# Fitting a helical minibinder to a DUF2147 domain-containing protein

This site on a DUF2147 domain-containing protein poses a problem of mixed chemistry. Phenylalanines and other nonpolar residues lie along strands and loops, close to arginines, aspartates and small polar side chains. Covering a greasy surface releases water, which is generally favorable, but taking water from a charged group is costly unless a partner replaces it. Here a 66-residue minibinder faces both kinds of surface at once.

All structures and binding outcomes below are computational predictions, and none comes from an assay.

Target sequence: MISGYLSLLAGLLMAAPAADADNMPDITGVWATGSEGGKVEIYRCDEALCGRLVDADALRDNPDQRDVRNSDRSLRDRPLDGLVVLQDFSGGPREWEGGPVYDPQSGDGARNGELRLREDGSLEVKGCVAFFCRTRVWTRVD

Starting binder sequence: RVPTPEEKEKILEEFKESYKPVLEEYLKVQREVEEGPTPEKIAYLEELAAALKFKYSSFKQDYNGQ

Co-folded model of the target and the binder:
Amino acid sequence: MISGYLSLLAGLLMAAPAADADNMPDITGVWATGSEGGKVEIYRCDEALCGRLVDADALRDNPDQRDVRNSDRSLRDRPLDGLVVLQDFSGGPREWEGGPVYDPQSGDGARNGELRLREDGSLEVKGCVAFFCRTRVWTRVD
Amino acid sequence: RVPTPEEKEKILEEFKESYKPVLEEYLKVQREVEEGPTPEKIAYLEELAAALKFKYSSFKQDYNGQ
């Protein structure tokens, strides 16, 4: 039983719309972390994305505040203002991988992290140590 | 946001379920290191310790709404 049907592959070629560079998501800018008044500026560092602390309740209380909760005593004298908390994230357009990720509130971080831009414009920030991961959701600040 | 009592219970149950098997592995590897240390066993033990610390710190933050 052999079907005599000709395949109708004479195509309707649907041209995919060309990606418009102006419509690609851009996660640079300032993000509210949702914790202790924290704000992080995501910026371009070489070919990657990095993030630095630009605001926190502790900085409003003391503009000269240091990274005093760091579990490494040798790092406790570094300033909180401008502290790099995200390093070397690459990828896109909606998911980035990199690390380390550092949380000055806990004084601890993770070697590996992921960023994911949600459909609602919020940013998932994920840090992992071995099998354990923690995800926070940041919201854009104007 | 401080979690509700129901949310705290869920956070605690997730923590217990995920933390316990890693702690048991840590204690096992710790005994193996005491019996015969190698660089590989010591590095693995340190990795398990870092994972346990990270999970406990994450639990505290979630449980307290931080």

At the start, the binder's second helix does most of the touching. Its F54 rests against target A110, C128, V129, F132, C133 and R134, while its A51 and K55 meet target F132, as does V22 from the first helix. Binder K53 forms a salt bridge with target D108. Binder S58, Q61 and D62 gather around target R134, and binder Q66 makes a backbone hydrogen bond to target R136.

## Q to R at position 61

In the prediction, swapping Q to R at position 61 renders the binder far less sticky toward the target. The glutamine, on the second helix, leans on target R134 and hydrogen bonds to it. The variant cannot be placed reliably, but in this setting the new arginine may bring its positive charge too near that same residue. The starting design is kept.

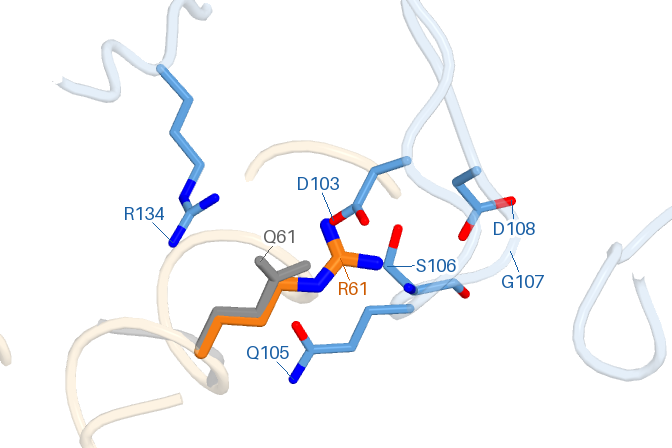
Q to R at position 61, laid onto the earlier pose near target D103, Q105, D108 and R134, with the old side chain gray, the new one orange and target residues blue. These views use one predicted model apiece and draw its polar contacts as dashes; the description keeps to bonds found in a majority of the models.

## S to Q at position 58

Given S to Q at position 58, the model expects diminished binding. The serine sits on the second helix against target R134. Glutamine is also polar but considerably longer, so crowding is a possible cause, although there is no dependable pose to check this against. S58 stays.

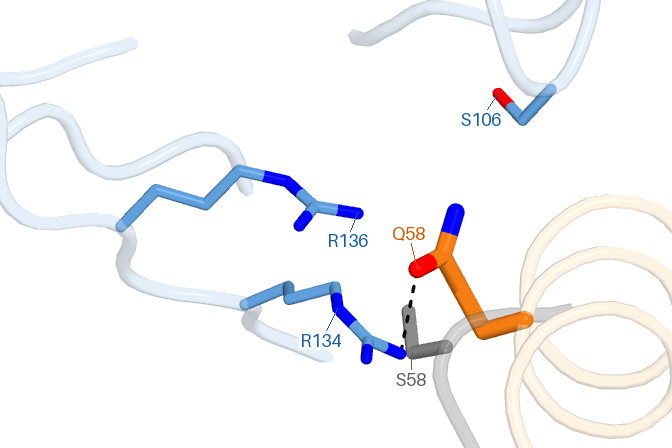
S to Q at position 58, with target S106, R134 and R136.

## F to H at position 54

Modeling suggests that F to H at position 54 greatly loosens binding relative to the best design so far. The phenylalanine covers a largely nonpolar patch that includes target A110, V129 and F132. With histidine, the binder finds no convincing position. The smaller, more polar ring probably covers that patch poorly, and the swap is dropped.

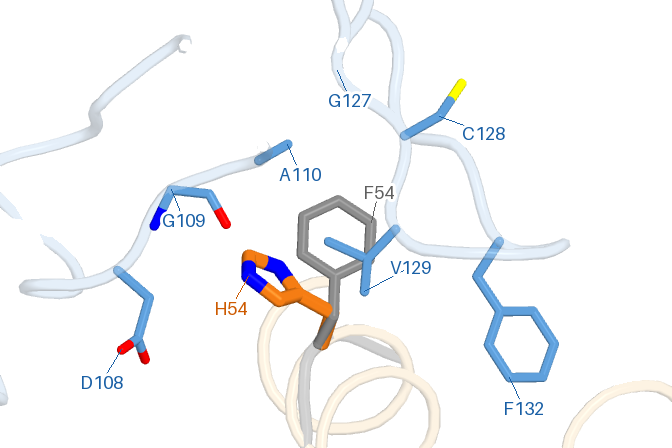
F to H at position 54, overlaid on the earlier pose with target A110, C128, V129 and F132.

## F to Y at position 54

Set F to Y at position 54 against the best design so far, and the predicted advantage lies heavily with the existing design. Tyrosine keeps the ring that meets target V129 and F132 and adds only a hydroxyl, yet the pose becomes uncertain. The hydroxyl may lack room or a hydrogen-bond partner. F54 is retained.

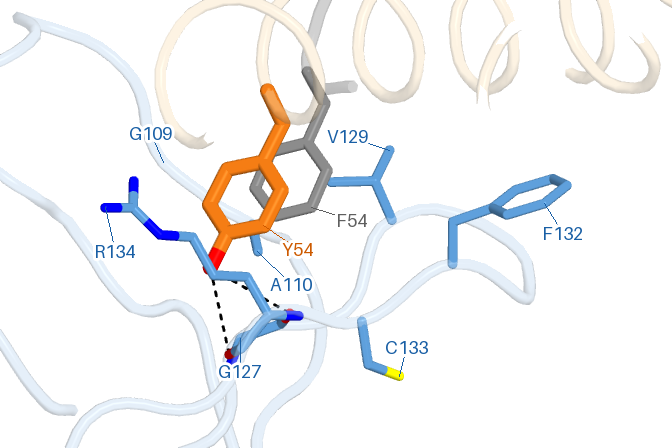
F to Y at position 54, among target A110, G127, V129, F132 and R134.

## F to Q at position 54 and Q to H at position 66

Together, F to Q at position 54 and Q to H at position 66 are predicted to make the binder much less sticky. The first removes the ring from the target's nonpolar patch, and the second alters the terminal residue whose backbone bonds to target R136. No trustworthy pose results, and neither swap is kept. The earlier designs cast suspicion on position 54, but this pair cannot separate the effects.

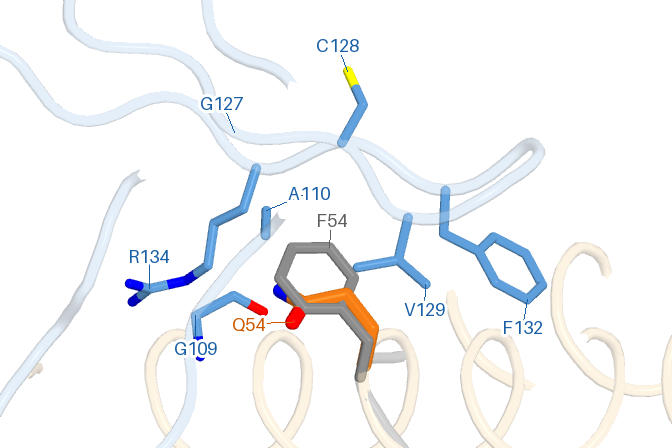
F to Q at position 54, overlaid on the earlier pose with target A110, V129, F132 and R134.

## K to A at position 55

Given K to A at position 55, the model expects greatly improved binding. Both side chains touch target F132 from the second helix, but alanine does so without a long, flexible chain ending in a charge. That plausibly lets the helices settle better around the ring.

The surrounding contacts shift too. Binder S18 now meets target F132, binder E25 reaches target F131, and binder A51 moves from target F132 to V129. Binder F54 loses target C133, and binder Q61 gives up its hydrogen bond to target R134. This becomes the best design so far.

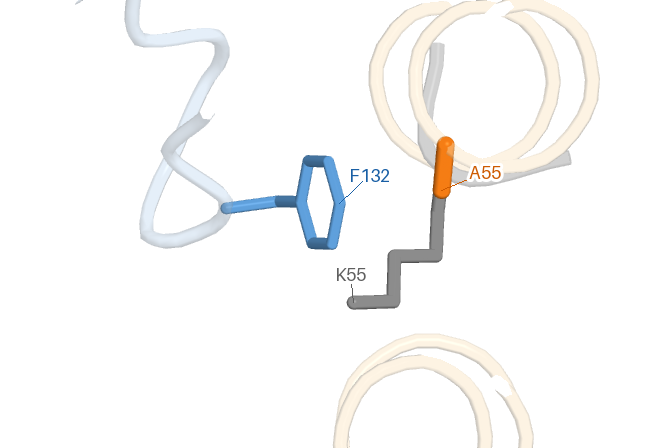
K to A at position 55, beside target F132.

## F to Y at position 54 and A to W at position 55

Modeling suggests that F to Y at position 54 with A to W at position 55 sharply loosens binding. Both original residues touch target F132, and binder F54 also lies over target G109, A110 and G127. Enlarging these neighbors may overfill the space, though the variant has no reliable placement. Tyrosine has already fared badly alone, so tryptophan's share is unknown. Both swaps are discarded.

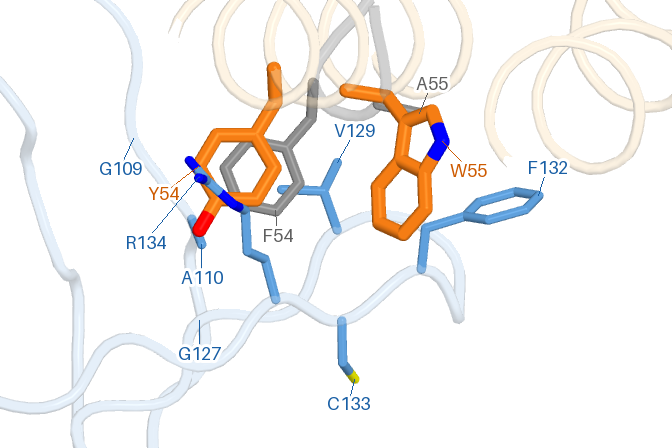
F to Y at position 54 and A to W at position 55, with target A110, V129, F132 and R134.

## E to G at position 25

Comparing E to G at position 25 with the best design so far gives a large predicted advantage to the latter. The glutamate, on the first helix, rests against target F131, a reminder that charged side chains have carbon atoms to pack with. Glycine removes that surface and tends to destabilize helices, and either effect could explain why no clear pose emerges. E25 stays.

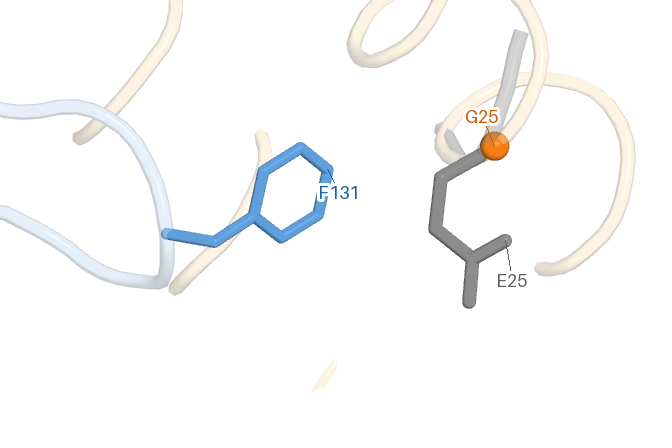
E to G at position 25, overlaid on the earlier pose beside target F131.

## S to A at position 18

Swapping S to A at position 18 leaves the binder far less sticky in the prediction. The serine touches target F132 from the first helix, and the alanine variant cannot be positioned with confidence. The contacts do not explain this, since alanine is ordinarily a comfortable neighbor for an aromatic ring. This design is set aside.

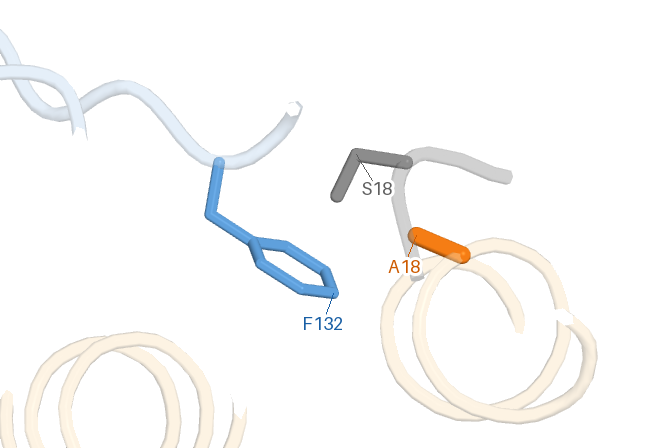
S to A at position 18, beside target F132.

## S to F at position 18 and E to S at position 47

Given S to F at position 18 and E to S at position 47, the model expects much weaker binding. The new ring reaches target F131 as well as F132, and binder S58 also gains target F132. However, binder E25 loses target F131, and the serine at 47 only grazes target A130, where glutamate had packed. Either swap could be responsible, and neither is carried forward.

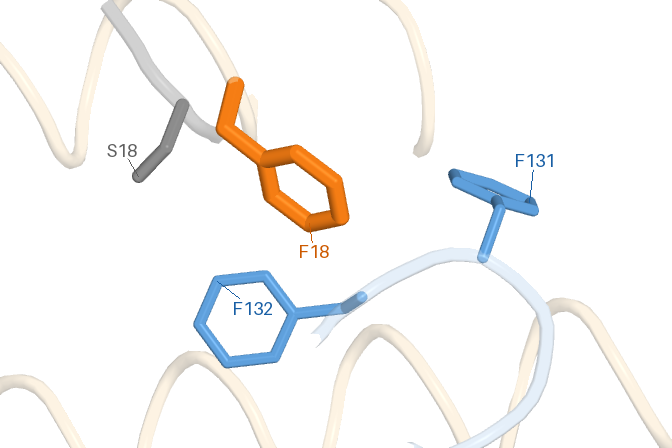
S to F at position 18, with target F131 and F132.

## R to L at position 1 and A to G at position 51

The modeled complex suggests that R to L at position 1 with A to G at position 51 leaves binding about the same. Position 1 has no lasting target contact either way. Binder A51 sits against target V129, whereas glycine merely brushes that region.

Elsewhere, binder L48, L52 and F54 gain target F131, F132 and C133, respectively, while binder S18, E25 and F54 lose target F132, F131 and A110. These changes may roughly cancel, and the swaps are not adopted.

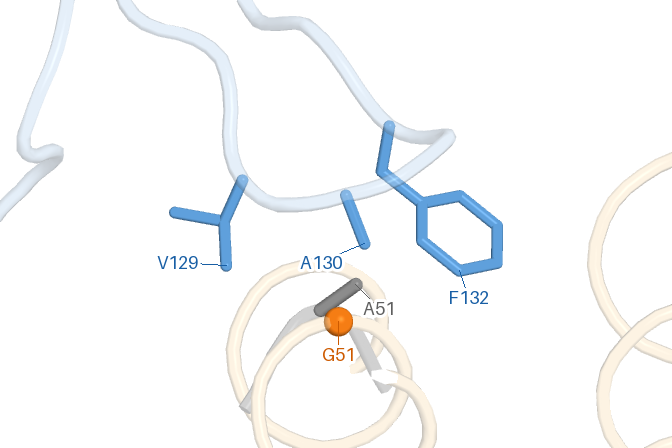
A to G at position 51, with target V129, A130 and F132.

## K to R at position 53 and F to Q at position 54

Pairing K to R at position 53 with F to Q at position 54 puts the variant far behind the best design so far in predicted binding. Arginine could in principle preserve the lysine's salt bridge to target D108, but no dependable pose shows whether it does. Losing the binder's phenylalanine from the nonpolar patch is the likelier cause, though it is not isolated here. Both swaps are dropped.

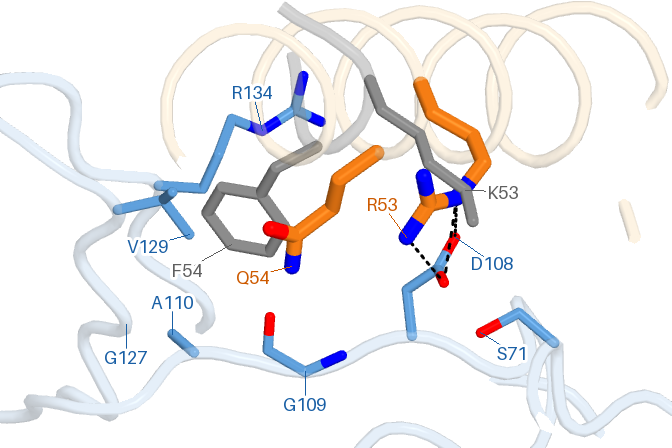
K to R at position 53 and F to Q at position 54, with target S71, D108, A110, V129 and R134.

## E to A at position 47

Swapping E to A at position 47 is predicted to render the binder much less sticky. The glutamate extends from the second helix to A130 in a target loop. Alanine may be too short to support this contact, and the binder's placement becomes unclear. That reading fits the faint contact serine made here earlier. E47 is kept.

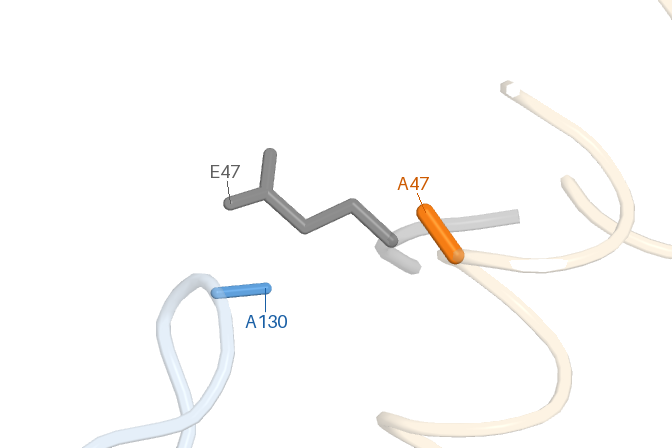
E to A at position 47, beside target A130.

## L to A at position 48

Given L to A at position 48, the model expects greatly diminished binding. The leucine, on the second helix, only skims target A130 and F131. Alanine actually packs against target F131, as does binder A51, and binder Q61 regains its hydrogen bond to target R134. Yet binder S18, E47 and A51 lose target F132, A130 and V129, respectively. Leucine's bulk may help set how the helices sit, and it stays.

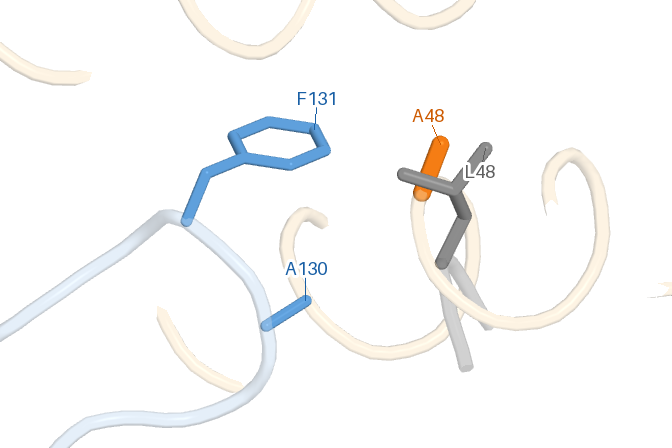
L to A at position 48, with target A130 and F131.

## S to N at position 18

The modeled complex suggests that S to N at position 18 loosens binding by a wide margin. Asparagine still touches target F132, and binder Q61 gains packing and a hydrogen bond with target R134, so the contacts do not account for the drop. Partly burying an amide beside the ring might be costly. The swap is not kept.

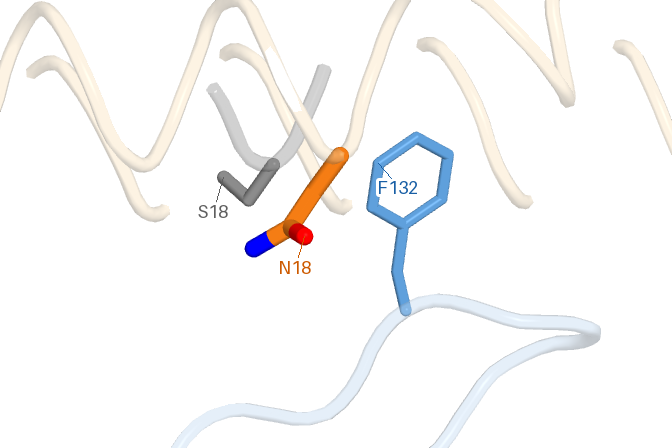
S to N at position 18, beside target F132.

## S to A at position 18 and A to V at position 55

Set S to A at position 18 plus A to V at position 55 against the best design so far, and the predicted advantage goes to the variant. Both positions keep their contact with target F132, and binder F59 joins them. Binder Q61 also gains hydrogen bonds to target S35 and Q105.

Alanine at 18 fared badly alone, so valine makes the difference in that background, perhaps by completing a nonpolar cradle around the target's ring. Whether valine would help with serine still at 18 is untested. Both swaps are carried forward.

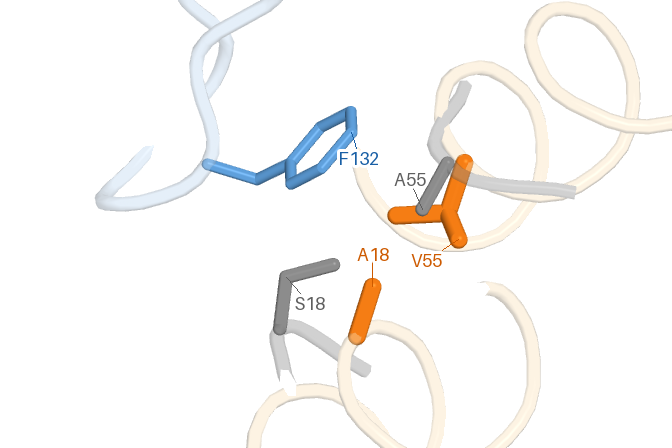
S to A at position 18 and A to V at position 55, with target F132.

## S to H at position 57

In the prediction, S to H at position 57 leaves the binder about as sticky as before. The serine, on the second helix, hydrogen bonds to target D108, while histidine lies against target S106 instead. Binder Q61 also loses its hold on target S35 and Q105. The new packing may offset these losses, though the contacts do not make that obvious. S57 remains.

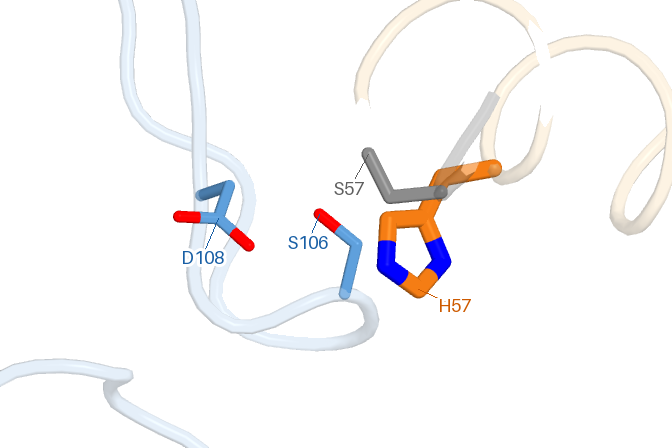
S to H at position 57, with target S106 and D108.

## Q to R at position 61, with A18 and V55 in place

Given Q to R at position 61 in this background, the model expects improved binding. The glutamine now hydrogen bonds to target S35, Q105 and R136. Arginine keeps the bonds to S35 and Q105, lies along target D103, Q105, S106 and R136, and forms a salt bridge with D103. That pairing plausibly outweighs the nearby positive charge of target R136.

The same swap fared far worse in the starting design, where binder Q61 faced target R134. The intervening swaps appear to have given this position different neighbors. This becomes the best design so far.

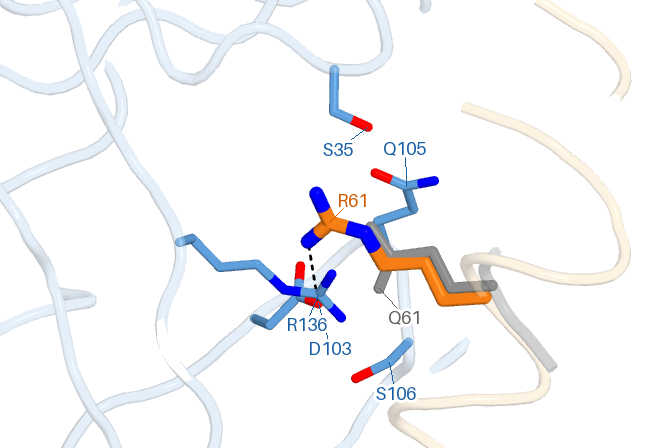
Q to R at position 61, with target S35, D103, Q105, S106 and R136.

## V to I at position 2

The modeled complex suggests that V to I at position 2 makes essentially no difference to binding. Neither side chain keeps a contact with the target from this loop at the binder's N-terminus, so the extra carbon probably has nothing to act on. V2 stays.

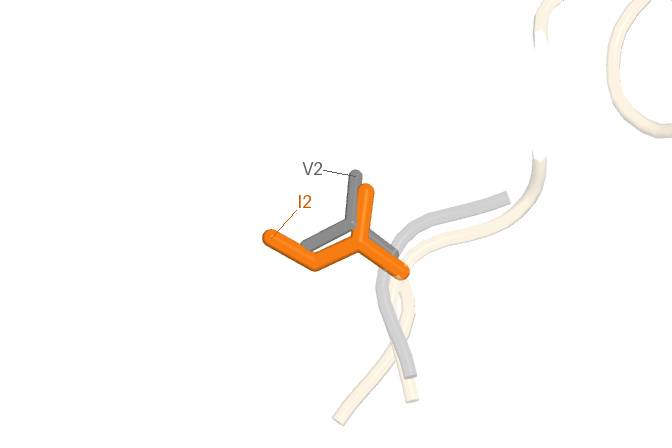
V to I at position 2, with no target residue close enough to draw.

## The resulting binder

The best design overall carries S to A at position 18, K to V at position 55 (by way of alanine) and Q to R at position 61. Its predicted binding is far better than that of the starting design, and its interface is modeled with confidence.

Final binder sequence: RVPTPEEKEKILEEFKEAYKPVLEEYLKVQREVEEGPTPEKIAYLEELAAALKFVYSSFKRDYNGQ

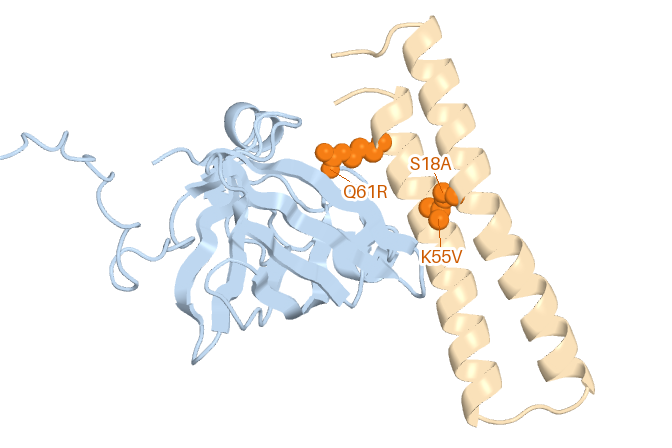
The whole final complex, with the target pale blue, the binder pale orange and side chains that differ from the start as orange spheres.

## What this target wants from a binder

The predictions favor a closely fitted nonpolar center. Binder position 54 wants phenylalanine, spread across target G109, A110, G127, V129, F132 and R134. Every design with a more polar residue there, even tyrosine, fares far worse. Binder A18, V55 and F59 also surround target F132. Position 55 favors a compact nonpolar side chain over lysine, and it is best chosen together with position 18, where alanine does well only alongside valine and asparagine does poorly.

Along target V129 to F131, the predictions favor keeping the reach and bulk of binder E25, E47 and L48, with V22 and A51 adding nonpolar contact. Trimming E25, E47 or L48 is costly, even where the direct contact looks slight.

On the polar side, they favor complementary charges: binder K53 with target D108, binder D62 with target R134 and R136, and binder R61 with target D103. Binder position 58 does better as a small serine than as glutamine. Arginine at 61 is favored in the setting where it reaches the target's aspartate, so avoid judging a charged swap apart from the packing that positions it.